# Designing a minibinder against a Microbulbifer fimbrial protein

Target, a fimbrial protein from Microbulbifer: MKIANFIKIFTLLFVALPFNNALAVGELTCTASADISYSPGLRLFSQQTDISFDVDYSGCTSLTGSTITGGSRSGSFTGSRSCLALPPSGSATIEIYWDNGQTSVVDATTQSTDTAGQTVHLLTGPIISGPFAGLTFSEQLVQASLDLLSCLVAPGVESQTGIGVMEIL

Starting binder: MNLKLTKALFKMFMGQLIVYMKPSGKAENKKFQKLVKKVIKADTKKERLKYIKKIAKFMDTDEEKKELFAVFEAVEKLAEKLSKALQ

Computed backbone of the complex, before any changes:
Amino acid sequence: MKIANFIKIFTLLFVALPFNNALAVGELTCTASADISYSPGLRLFSQQTDISFDVDYSGCTSLTGSTITGGSRSGSFTGSRSCLALPPSGSATIEIYWDNGQTSVVDATTQSTDTAGQTVHLLTGPIISGPFAGLTFSEQLVQASLDLLSCLVAPGVESQTGIGVMEIL
Amino acid sequence: MNLKLTKALFKMFMGQLIVYMKPSGKAENKKFQKLVKKVIKADTKKERLKYIKKIAKFMDTDEEKKELFAVFEAVEKLAEKLSKALQ
């Protein structure tokens, strides 16, 4: 009952908006929030680490009428990591689970850079199946600088957060 | 620069370096172990860097050497930051 009233109110407000002059630049834009875990924790020197991540998409906005408001992606892998070294570039198949129960598959590449003491991750690539197939996925995540003191003592940095923007163009 | 704090930080750094060097067998090298002690006992950045440069000669690749120097600079900066906070 409350959900149905919310949908009707939202529809009426959307019809009343006079934004006919702007074409949709992106099919979807979301806030991205990442939680990353390391086992063993990150230390001063590079070592093989099991990395797991969970990314939540929220506040999704569409000018093309999509009803998707959120989603998520997650995964794990093993790689060489330290507190100071940038992650290497790479590629991965990503599954995005949308809040409507559908799944998009992305053939993404990843790159990392250090800007002003923060690690920035860029993920880009085509959506190859599911909602938005044929469009381009683009995500930028910013991680805060690590506390180097945590890198000096056991067990090291066991988790890290990030925030950013995801777009489907 | 707080000398006691800085030596504690470098002792932690050297501890992790020892673990890092164990797979190659170089952590058991007596010359390496002597250099580790000299880094911890040094009173100045210049002296610590001198011994870090000698430790770098035990590294097999330029990437490992770059990592060692990057860690050195980061720990020196941390020591300076924390020393100022304690004044």
């Amino acid at each position: 009952m409350k959900i149905a009233n919310f949908i009707k109110i939202f529809t009426l407000l959307f019809v009343a908006l006079p934004f006919n002059n702007a074409l949709a630049v992106g099919e979807l834009t979301c806030t991205a929030s990442a939680d990353i875990s390391y086992s063993p924790g990150l230390r001063l020197f590079s070592q093989q680490t099991d990395i797991s991540f969970d990314v939540d998409y929220s506040g999704c906005t569409s000018l093309t009428g999509s009803t998707i408001t959120g989603g998520s992606r997650s995964g794990s892998f093993t790689g060489s990591r330290s507190c100071l070294a940038l992650p290497p570039s790479g590629s991965a198949t990503i599954e995005i689970y949308w809040d409507n129960g559908q799944t998009s598959v992305v053939d993404a590449t990843t790159q990392s850079t250090d800007t002003a003491g923060q690690t920035v991750h860029l993920l880009t690539g085509p959506i190859i199946s599911g909602p938005f197939a044929g469009l381009t996925f683009s995500e930028q995540l910013v991680q805060a600088s690590l506390d180097l003191l945590s890198c000096l003592v056991a067990p090291g940095v066991e988790s890290q957060t990030g925030i950013g923007v995801m777009e489907i163009l | 620069m707080n000398l006691k704090l800085t030596k504690a930080l470098f002792k932690m750094f050297m501890g992790q370096l020892i673990v890092y060097m164990k797979p190659s067998g170089k952590a058991e090298n007596k010359k390496f172990q002597k250099l580790v002690k000299k880094v911890i006992k040094a009173d100045t950045k210049k002296e610590r860097l001198k011994y870090i440069k000698k430790i770098a000669k035990f590294m097999d690749t330029d990437e490992e050497k770059k990592e060692l120097f990057a860690v050195f600079e980061a720990v020196e900066k941390l020591a300076e930051k924390l020393s100022k906070a304690l004044q």

None of these binders has been made or tested, so every structure and binding effect here is a computed prediction.

## The binder's helices 1 and 4

Problem: Rate E67D/L78M as a modification to the starting binder, the initial template.

Solution: Harmful, most likely: predicted binding falls. Both changes lie in the binder's helix 4. Glu67 rests against the target's Phe45 and hydrogen-bonds to its Ser46, backbone included. Asp, one carbon shorter, loses all this and only grazes the target's Ala85. Met78 extends Leu78's contact with the target's Leu148 to Leu149 and Leu152. Elsewhere, the binder's Gln16 gains the target's Phe45 but loses a hydrogen bond to Arg43, and the binder's Ala74 leaves the target's Leu84. The lost Ser46 bonds plausibly outweigh the extra packing.

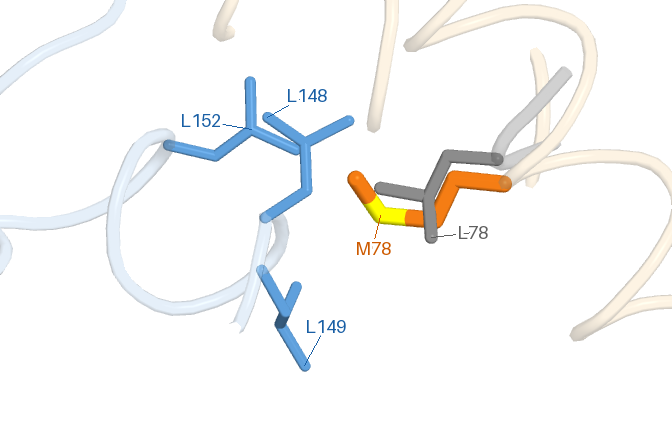
L78M beside the target's Leu148, Leu149 and Leu152, with the old side chain gray, the new one orange and target residues blue. Only one of the repeated predictions is pictured each time, with dashes for its possible hydrogen bonds; the discussion ignores those that don't recur across predictions.

Problem: If I introduce Q16L/A74Q, does predicted binding go down?

Solution: Yes, it drops sharply, and no reliable bound structure emerges. In the template, Gln16 of helix 1 hydrogen-bonds to the target's Arg43 and to the backbone of its Leu44, Cys151 and Leu152. Leucine's side chain cannot make such bonds. A74Q also puts a longer, polar residue where alanine meets the target's Leu84. Either change could be responsible.

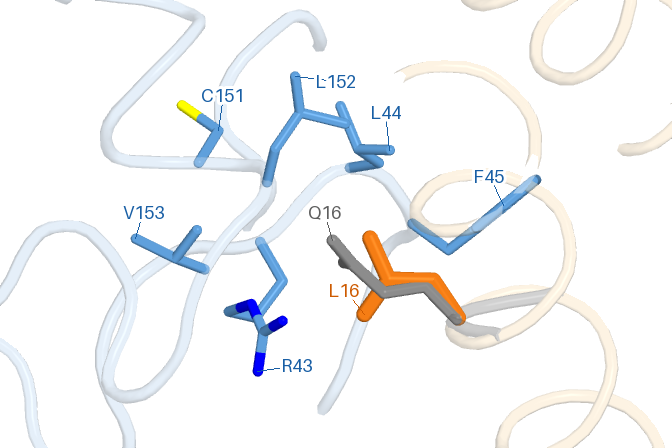
Q16L, laid onto the template's pose, among the target's Arg43, Leu44, Cys151 and Leu152.

Problem: Is the L17Y/V75I variant predicted to strengthen or weaken binding?

Solution: It is predicted to weaken it greatly, leaving the binder's placement uncertain. The template's Leu17 lies against the target's Phe45, while its Val75 only brushes the target's Leu148 and Leu152. Tyrosine brings a ring and a hydroxyl to a greasy contact, and isoleucine adds a carbon. Poor fit is possible, but the contacts do not show where.

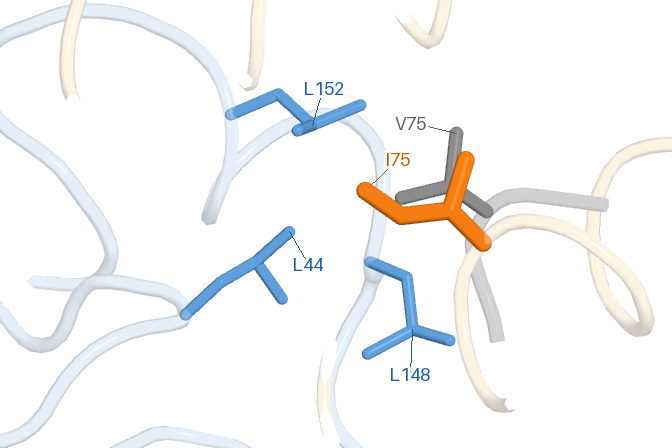
V75I near the target's Leu44, Leu148 and Leu152.

Problem: Suppose A70V/A74L were present. Would the binder be expected to bind more poorly?

Solution: Yes, far more poorly, with no trustworthy model of the complex. These alanines sit a turn apart on helix 4, facing the target's Leu84: Ala74 presses against it and Ala70 just reaches it. Larger hydrophobic residues might seem good partners for leucine, but where a helix already lies close, added bulk may push it away.

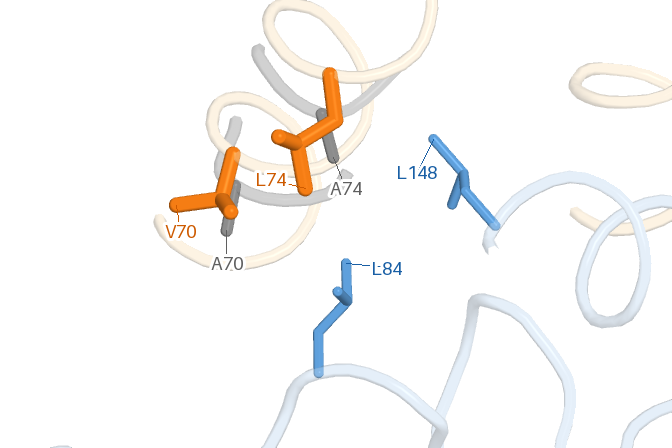
A70V and A74L with the target's Leu84 and Leu148.

## Around the target's Phe45 and Leu84

Problem: Rate F13M/A70R for its effect on predicted binding.

Solution: Beneficial, most likely, and this variant becomes the template. On helix 1, flexible Met13 keeps the contacts Phe13 makes with the target's Leu44 and Phe45. Arg70 settles against the target's Leu84 and Ala85, where alanine had little reach. Arginine's long stem can cover a nonpolar surface while its charge stays in water, which may help here. The binder's Gln16 trades its hydrogen bond to the target's Arg43 for contact with Phe45, and the binder's Glu67 nestles against the target's Ser46. Neither change can be credited alone.

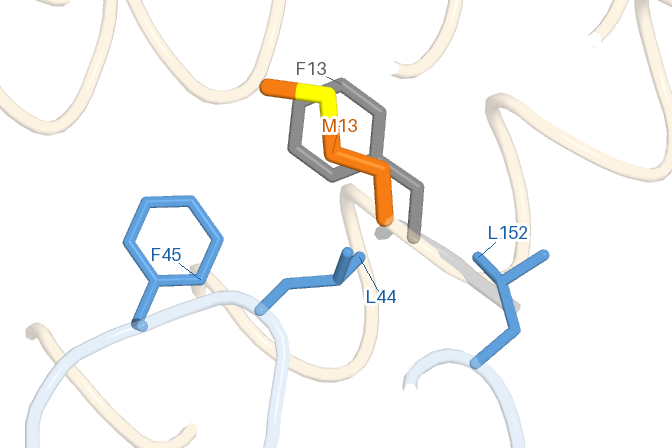
F13M beside the target's Leu44, Phe45 and Leu152.

Problem: If I add L17W/L78M to the new template, is binding predicted to go down?

Solution: Yes, steeply, and the binder finds no dependable position. The binder's Leu17 covers the target's Phe45, and its Leu78 meets the target's Leu148. Met78 has already appeared in a variant that docks, so suspicion leans toward the very large tryptophan, although both variants containing Met78 fare worse than their templates.

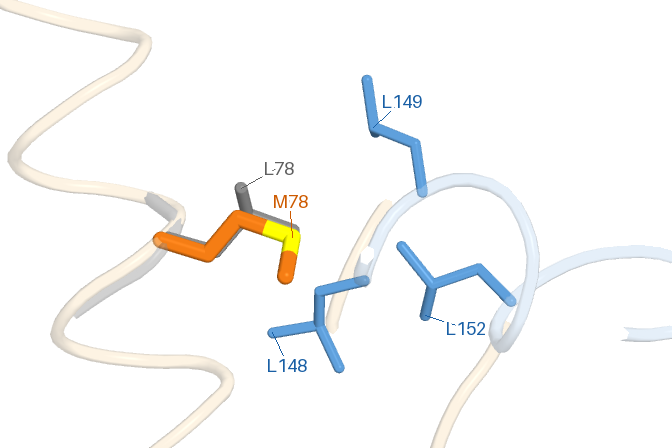
L78M, laid onto the template's pose, near the target's Leu148, Leu149 and Leu152.

Problem: Is the R70F/A74L variant predicted to strengthen or weaken binding?

Solution: It is predicted to weaken it severely, with no convincing bound arrangement. A rigid ring replaces the arginine lying along the target's Leu84 and Ala85, and leucine again replaces the alanine beside Leu84. Every variant that enlarges Ala74 fares badly, suggesting that space is tight there, though each carries a second change.

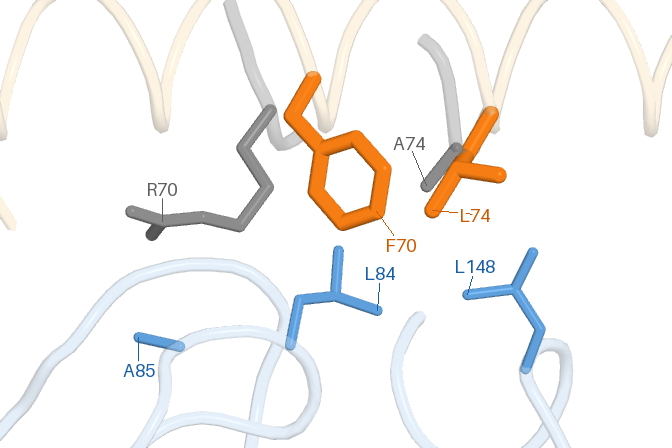
R70F and A74L with the target's Leu84, Ala85 and Leu148.

Problem: Suppose F69Y/E80K were present. Would the model make this a poorer binder?

Solution: No, about as good as before, and the template stays. Both positions belong to helix 4, but neither has lasting contact with the target before or after the change. The added hydroxyl and reversed charge presumably have nothing across the interface to act on.

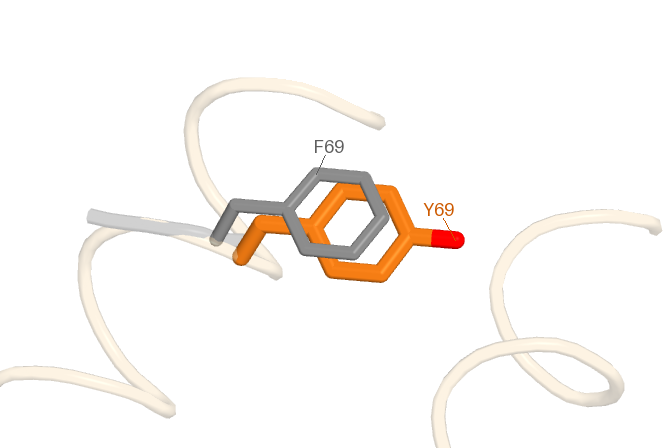
F69Y, with no target residue close enough to draw.

Problem: Rate V71W/L82V as a modification to the template.

Solution: Very harmful, most likely: predicted binding falls so far that no docking is credible. The binder's Val71 sits amid the target's Leu44, Phe45 and Leu84, whereas its Leu82 merely skims the target's Leu149. Forcing tryptophan into such an enclosed spot seems a likelier cause than trimming the peripheral leucine.

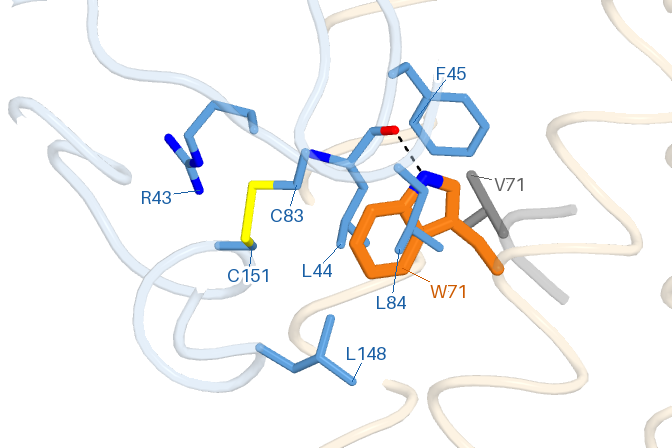
V71W among target residues including Leu44, Phe45 and Leu84.

Problem: If I introduce T6V/E73V, does computed binding go down?

Solution: No, it holds steady, and the changes are not kept. Thr6 in helix 1 and Glu73 in helix 4 make no persistent contact with the target, and neither do the valines. Extra hydrophobic surface apparently earns nothing without a partner.

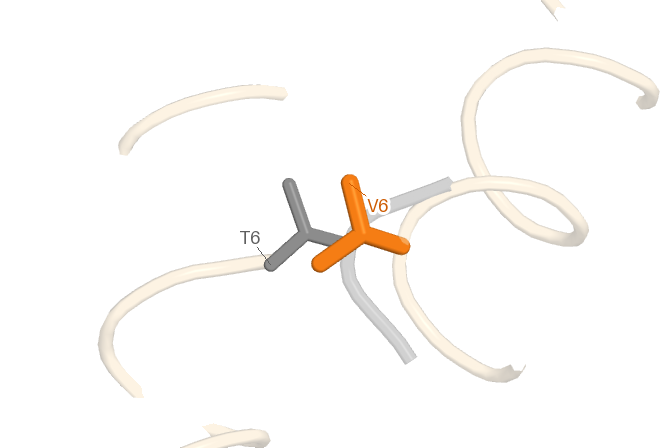
T6V, with no target residue near enough to show.

Problem: Is the G15A/V71A variant predicted to strengthen or weaken binding?

Solution: It is predicted to strengthen it, and both changes enter the template. Ala71 keeps the target's Phe45 but gives up valine's contacts with Leu44 and Leu84, and the binder's Glu67 also loses touch with Phe45. Position 15 stays clear of the target throughout. The contacts therefore do not explain the gain. Alanine favors a helix more than glycine or valine does, so the binder may be steadier, or the smaller residue 71 may let it seat more comfortably.

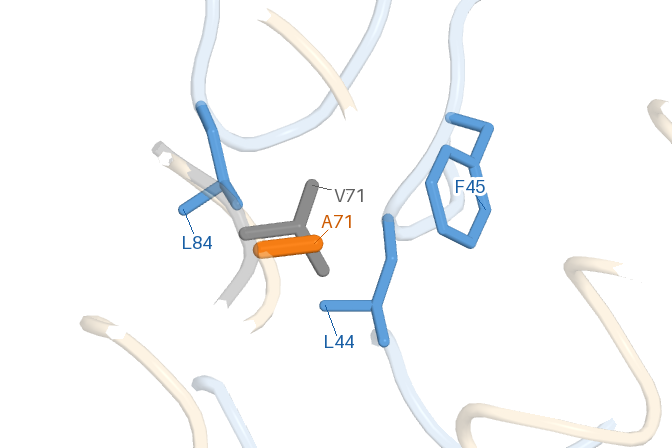
V71A beside the target's Leu44, Phe45 and Leu84.

## Around the target's Leu152 and Val153

Problem: Suppose M12K/L78Y were present. Would the binder be predicted to become poorer?

Solution: No, better, and this variant takes over as the template. Lys12 on helix 1 lies against the target's Leu152 and Val153 as methionine does, presumably using its hydrocarbon stem. Leu78 by now touches the target's Leu148 and Leu149, and tyrosine's broad ring adds Leu152. Fuller coverage of this leucine patch is a reasonable explanation, though lysine may contribute too.

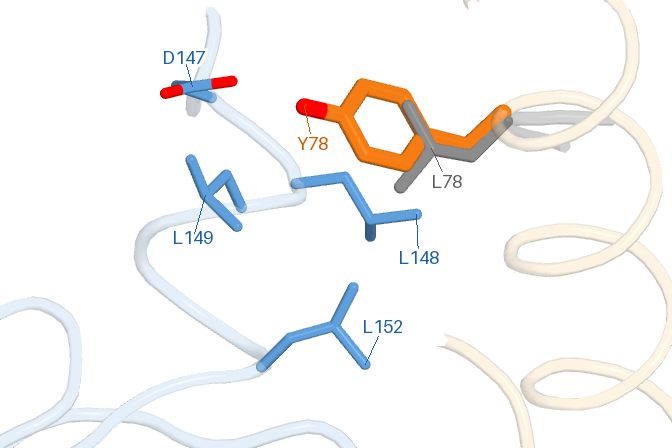
L78Y with the target's Asp147, Leu148, Leu149 and Leu152.

Problem: Rate K12F/M13R for its expected effect on binding.

Solution: Strongly harmful, most likely, as the model can no longer place the binder with confidence. Phenylalanine puts a stiff ring where flexible Lys12 meets the target's Leu152 and Val153. Arginine brings a charge to where Met13 meets the target's Leu44 and Phe45. Burying that charge could be costly, but the two effects cannot be separated.

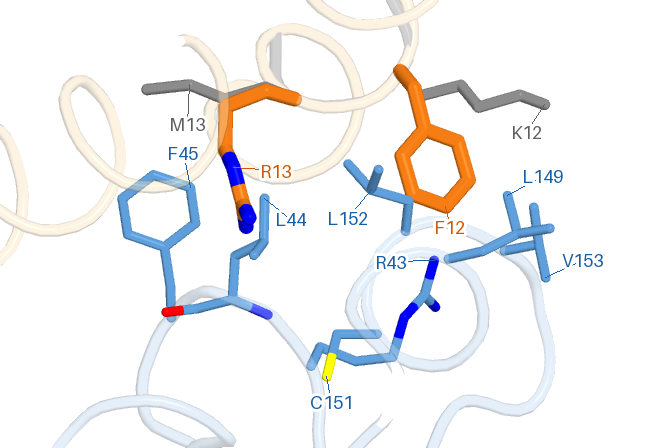
K12F and M13R, laid onto the template's pose, near the target's Leu44, Phe45, Leu152 and Val153.

Problem: If I introduce K12R/L17E, does predicted binding go down?

Solution: Yes, it drops a long way, although the binder still docks. Arg12 keeps the target's Leu152 and Val153, and Glu17 still touches its Phe45. The binder's Ala71 gains the target's Leu44, while its Tyr78 loses Leu152. These small shifts hardly account for the fall. Since lysine to arginine is conservative, the likelier cost is shielding glutamate's charge from water against a nonpolar ring.

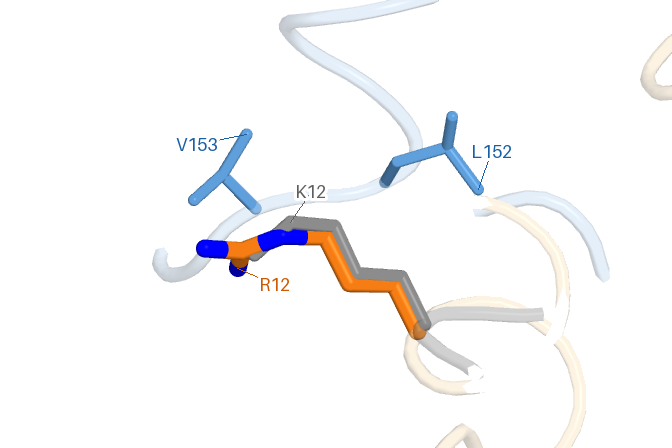
K12R beside the target's Leu152 and Val153.

## Helix 4 from Ser46 to Asp147 of the target

Problem: Is the E28D/R70K variant predicted to strengthen or weaken binding?

Solution: Neither; predicted binding stays about the same, and the template is retained. Binder residue 28 sits in a loop and never settles against the target. Lys70 keeps arginine's contact with the target's Leu84 and loses Ala85, but adds a hydrogen bond to the Leu84 backbone and a salt bridge to the target's Asp114. Such polar bonds compete with water, which may explain why they bring no net gain.

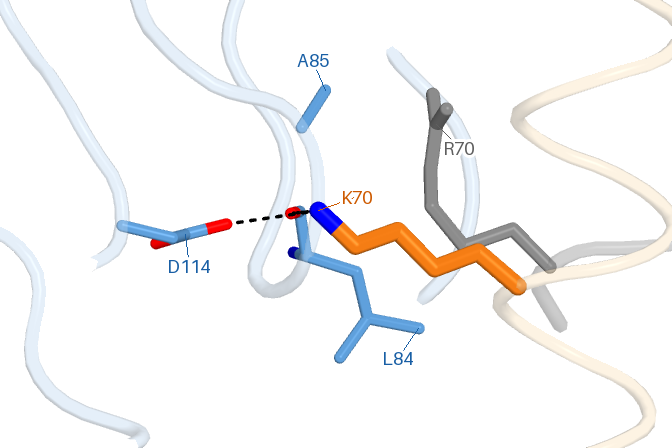
R70K with the target's Leu84, Ala85 and Asp114.

Problem: Suppose L17F/E67Q were present. Would we expect a poorer binder?

Solution: No, about as good as before in the model, so the template stands. Phe17 meets the target's Phe45 as leucine does. A ring is thus acceptable here, at least in this template, and size alone may not explain the Tyr17 variant. Gln67 packs less against the target's Ser46 but preserves glutamate's hydrogen bonds to it. Set beside Asp67, this suggests that reach matters more than charge.

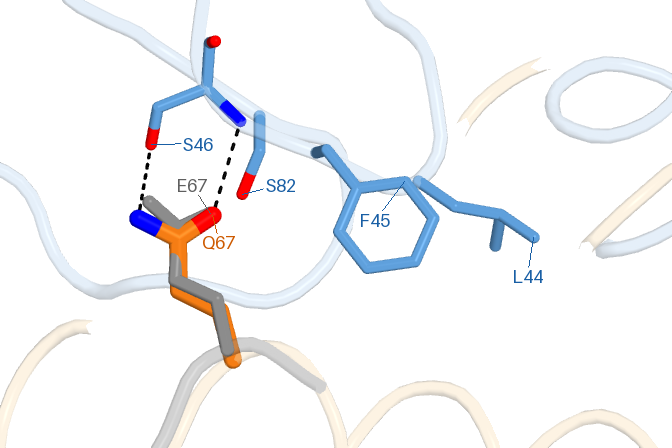
E67Q near the target's Phe45, Ser46 and Ser82.

Problem: Rate L17A/Y78E as a modification to the template.

Solution: Neutral, most likely: predicted binding hardly moves, and neither change is adopted. Even Ala17 reaches the target's Phe45. Glu78 retains the target's Leu148 and Leu149, but loses Leu152 and brings its negative charge near the target's Asp147. The binder's Leu82 now rests on the target's Leu149, perhaps compensating. The result cautions against treating Tyr78 as essential.

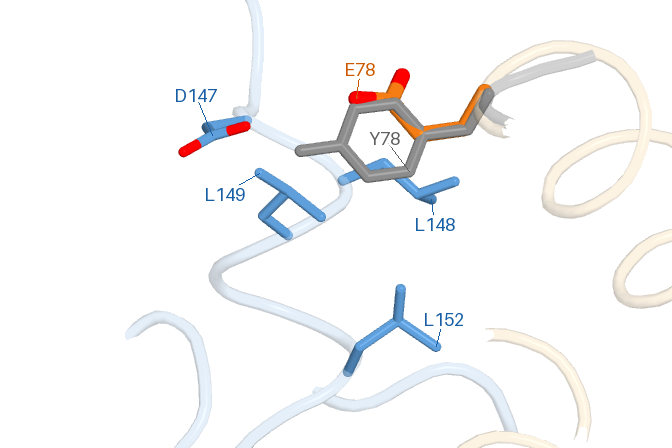
Y78E with the target's Asp147, Leu148, Leu149 and Leu152.

## What the target wants from a binder

The best design carries M12K/F13M/G15A/A70R/V71A/L78Y. It has a confidently modelled interface and is predicted to bind far better than the starting binder.

Final binder: MNLKLTKALFKKMMAQLIVYMKPSGKAENKKFQKLVKKVIKADTKKERLKYIKKIAKFMDTDEEKKELFRAFEAVEKYAEKLSKALQ

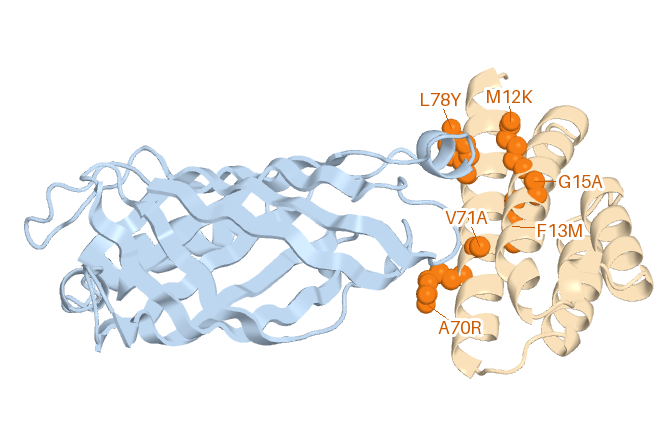
The final complex, with the target pale blue, the binder pale orange and side chains that differ from the start as orange spheres.

The predictions favor a largely nonpolar face secured by hydrogen bonds. On binder helix 1, Met13, Leu17 and Tyr20 cover the target's Phe45, with Met13 also meeting Leu44. Position 17 accepts Leu, Phe or Ala. The binder's Gln16 bonds to the backbone of the target's Leu44, Cys151 and Leu152, and a long, flexible residue at binder position 12 suits the target's Leu152 and Val153.

On binder helix 4, the predictions favor Glu or Gln at 67 to reach the target's Ser46, Arg or Lys at 70 along its Leu84, and small residues at 71 and 74. Tyr78 spans the target's Leu148, Leu149 and Leu152, though that position seems more forgiving.

Because the changes come in pairs, the warnings are inferences. The predictions argue against bulk at binder positions 71 and 74, charge at 13 or 17, Tyr or Trp at 17, a shorter residue at 67, and loss of the Gln16 amide.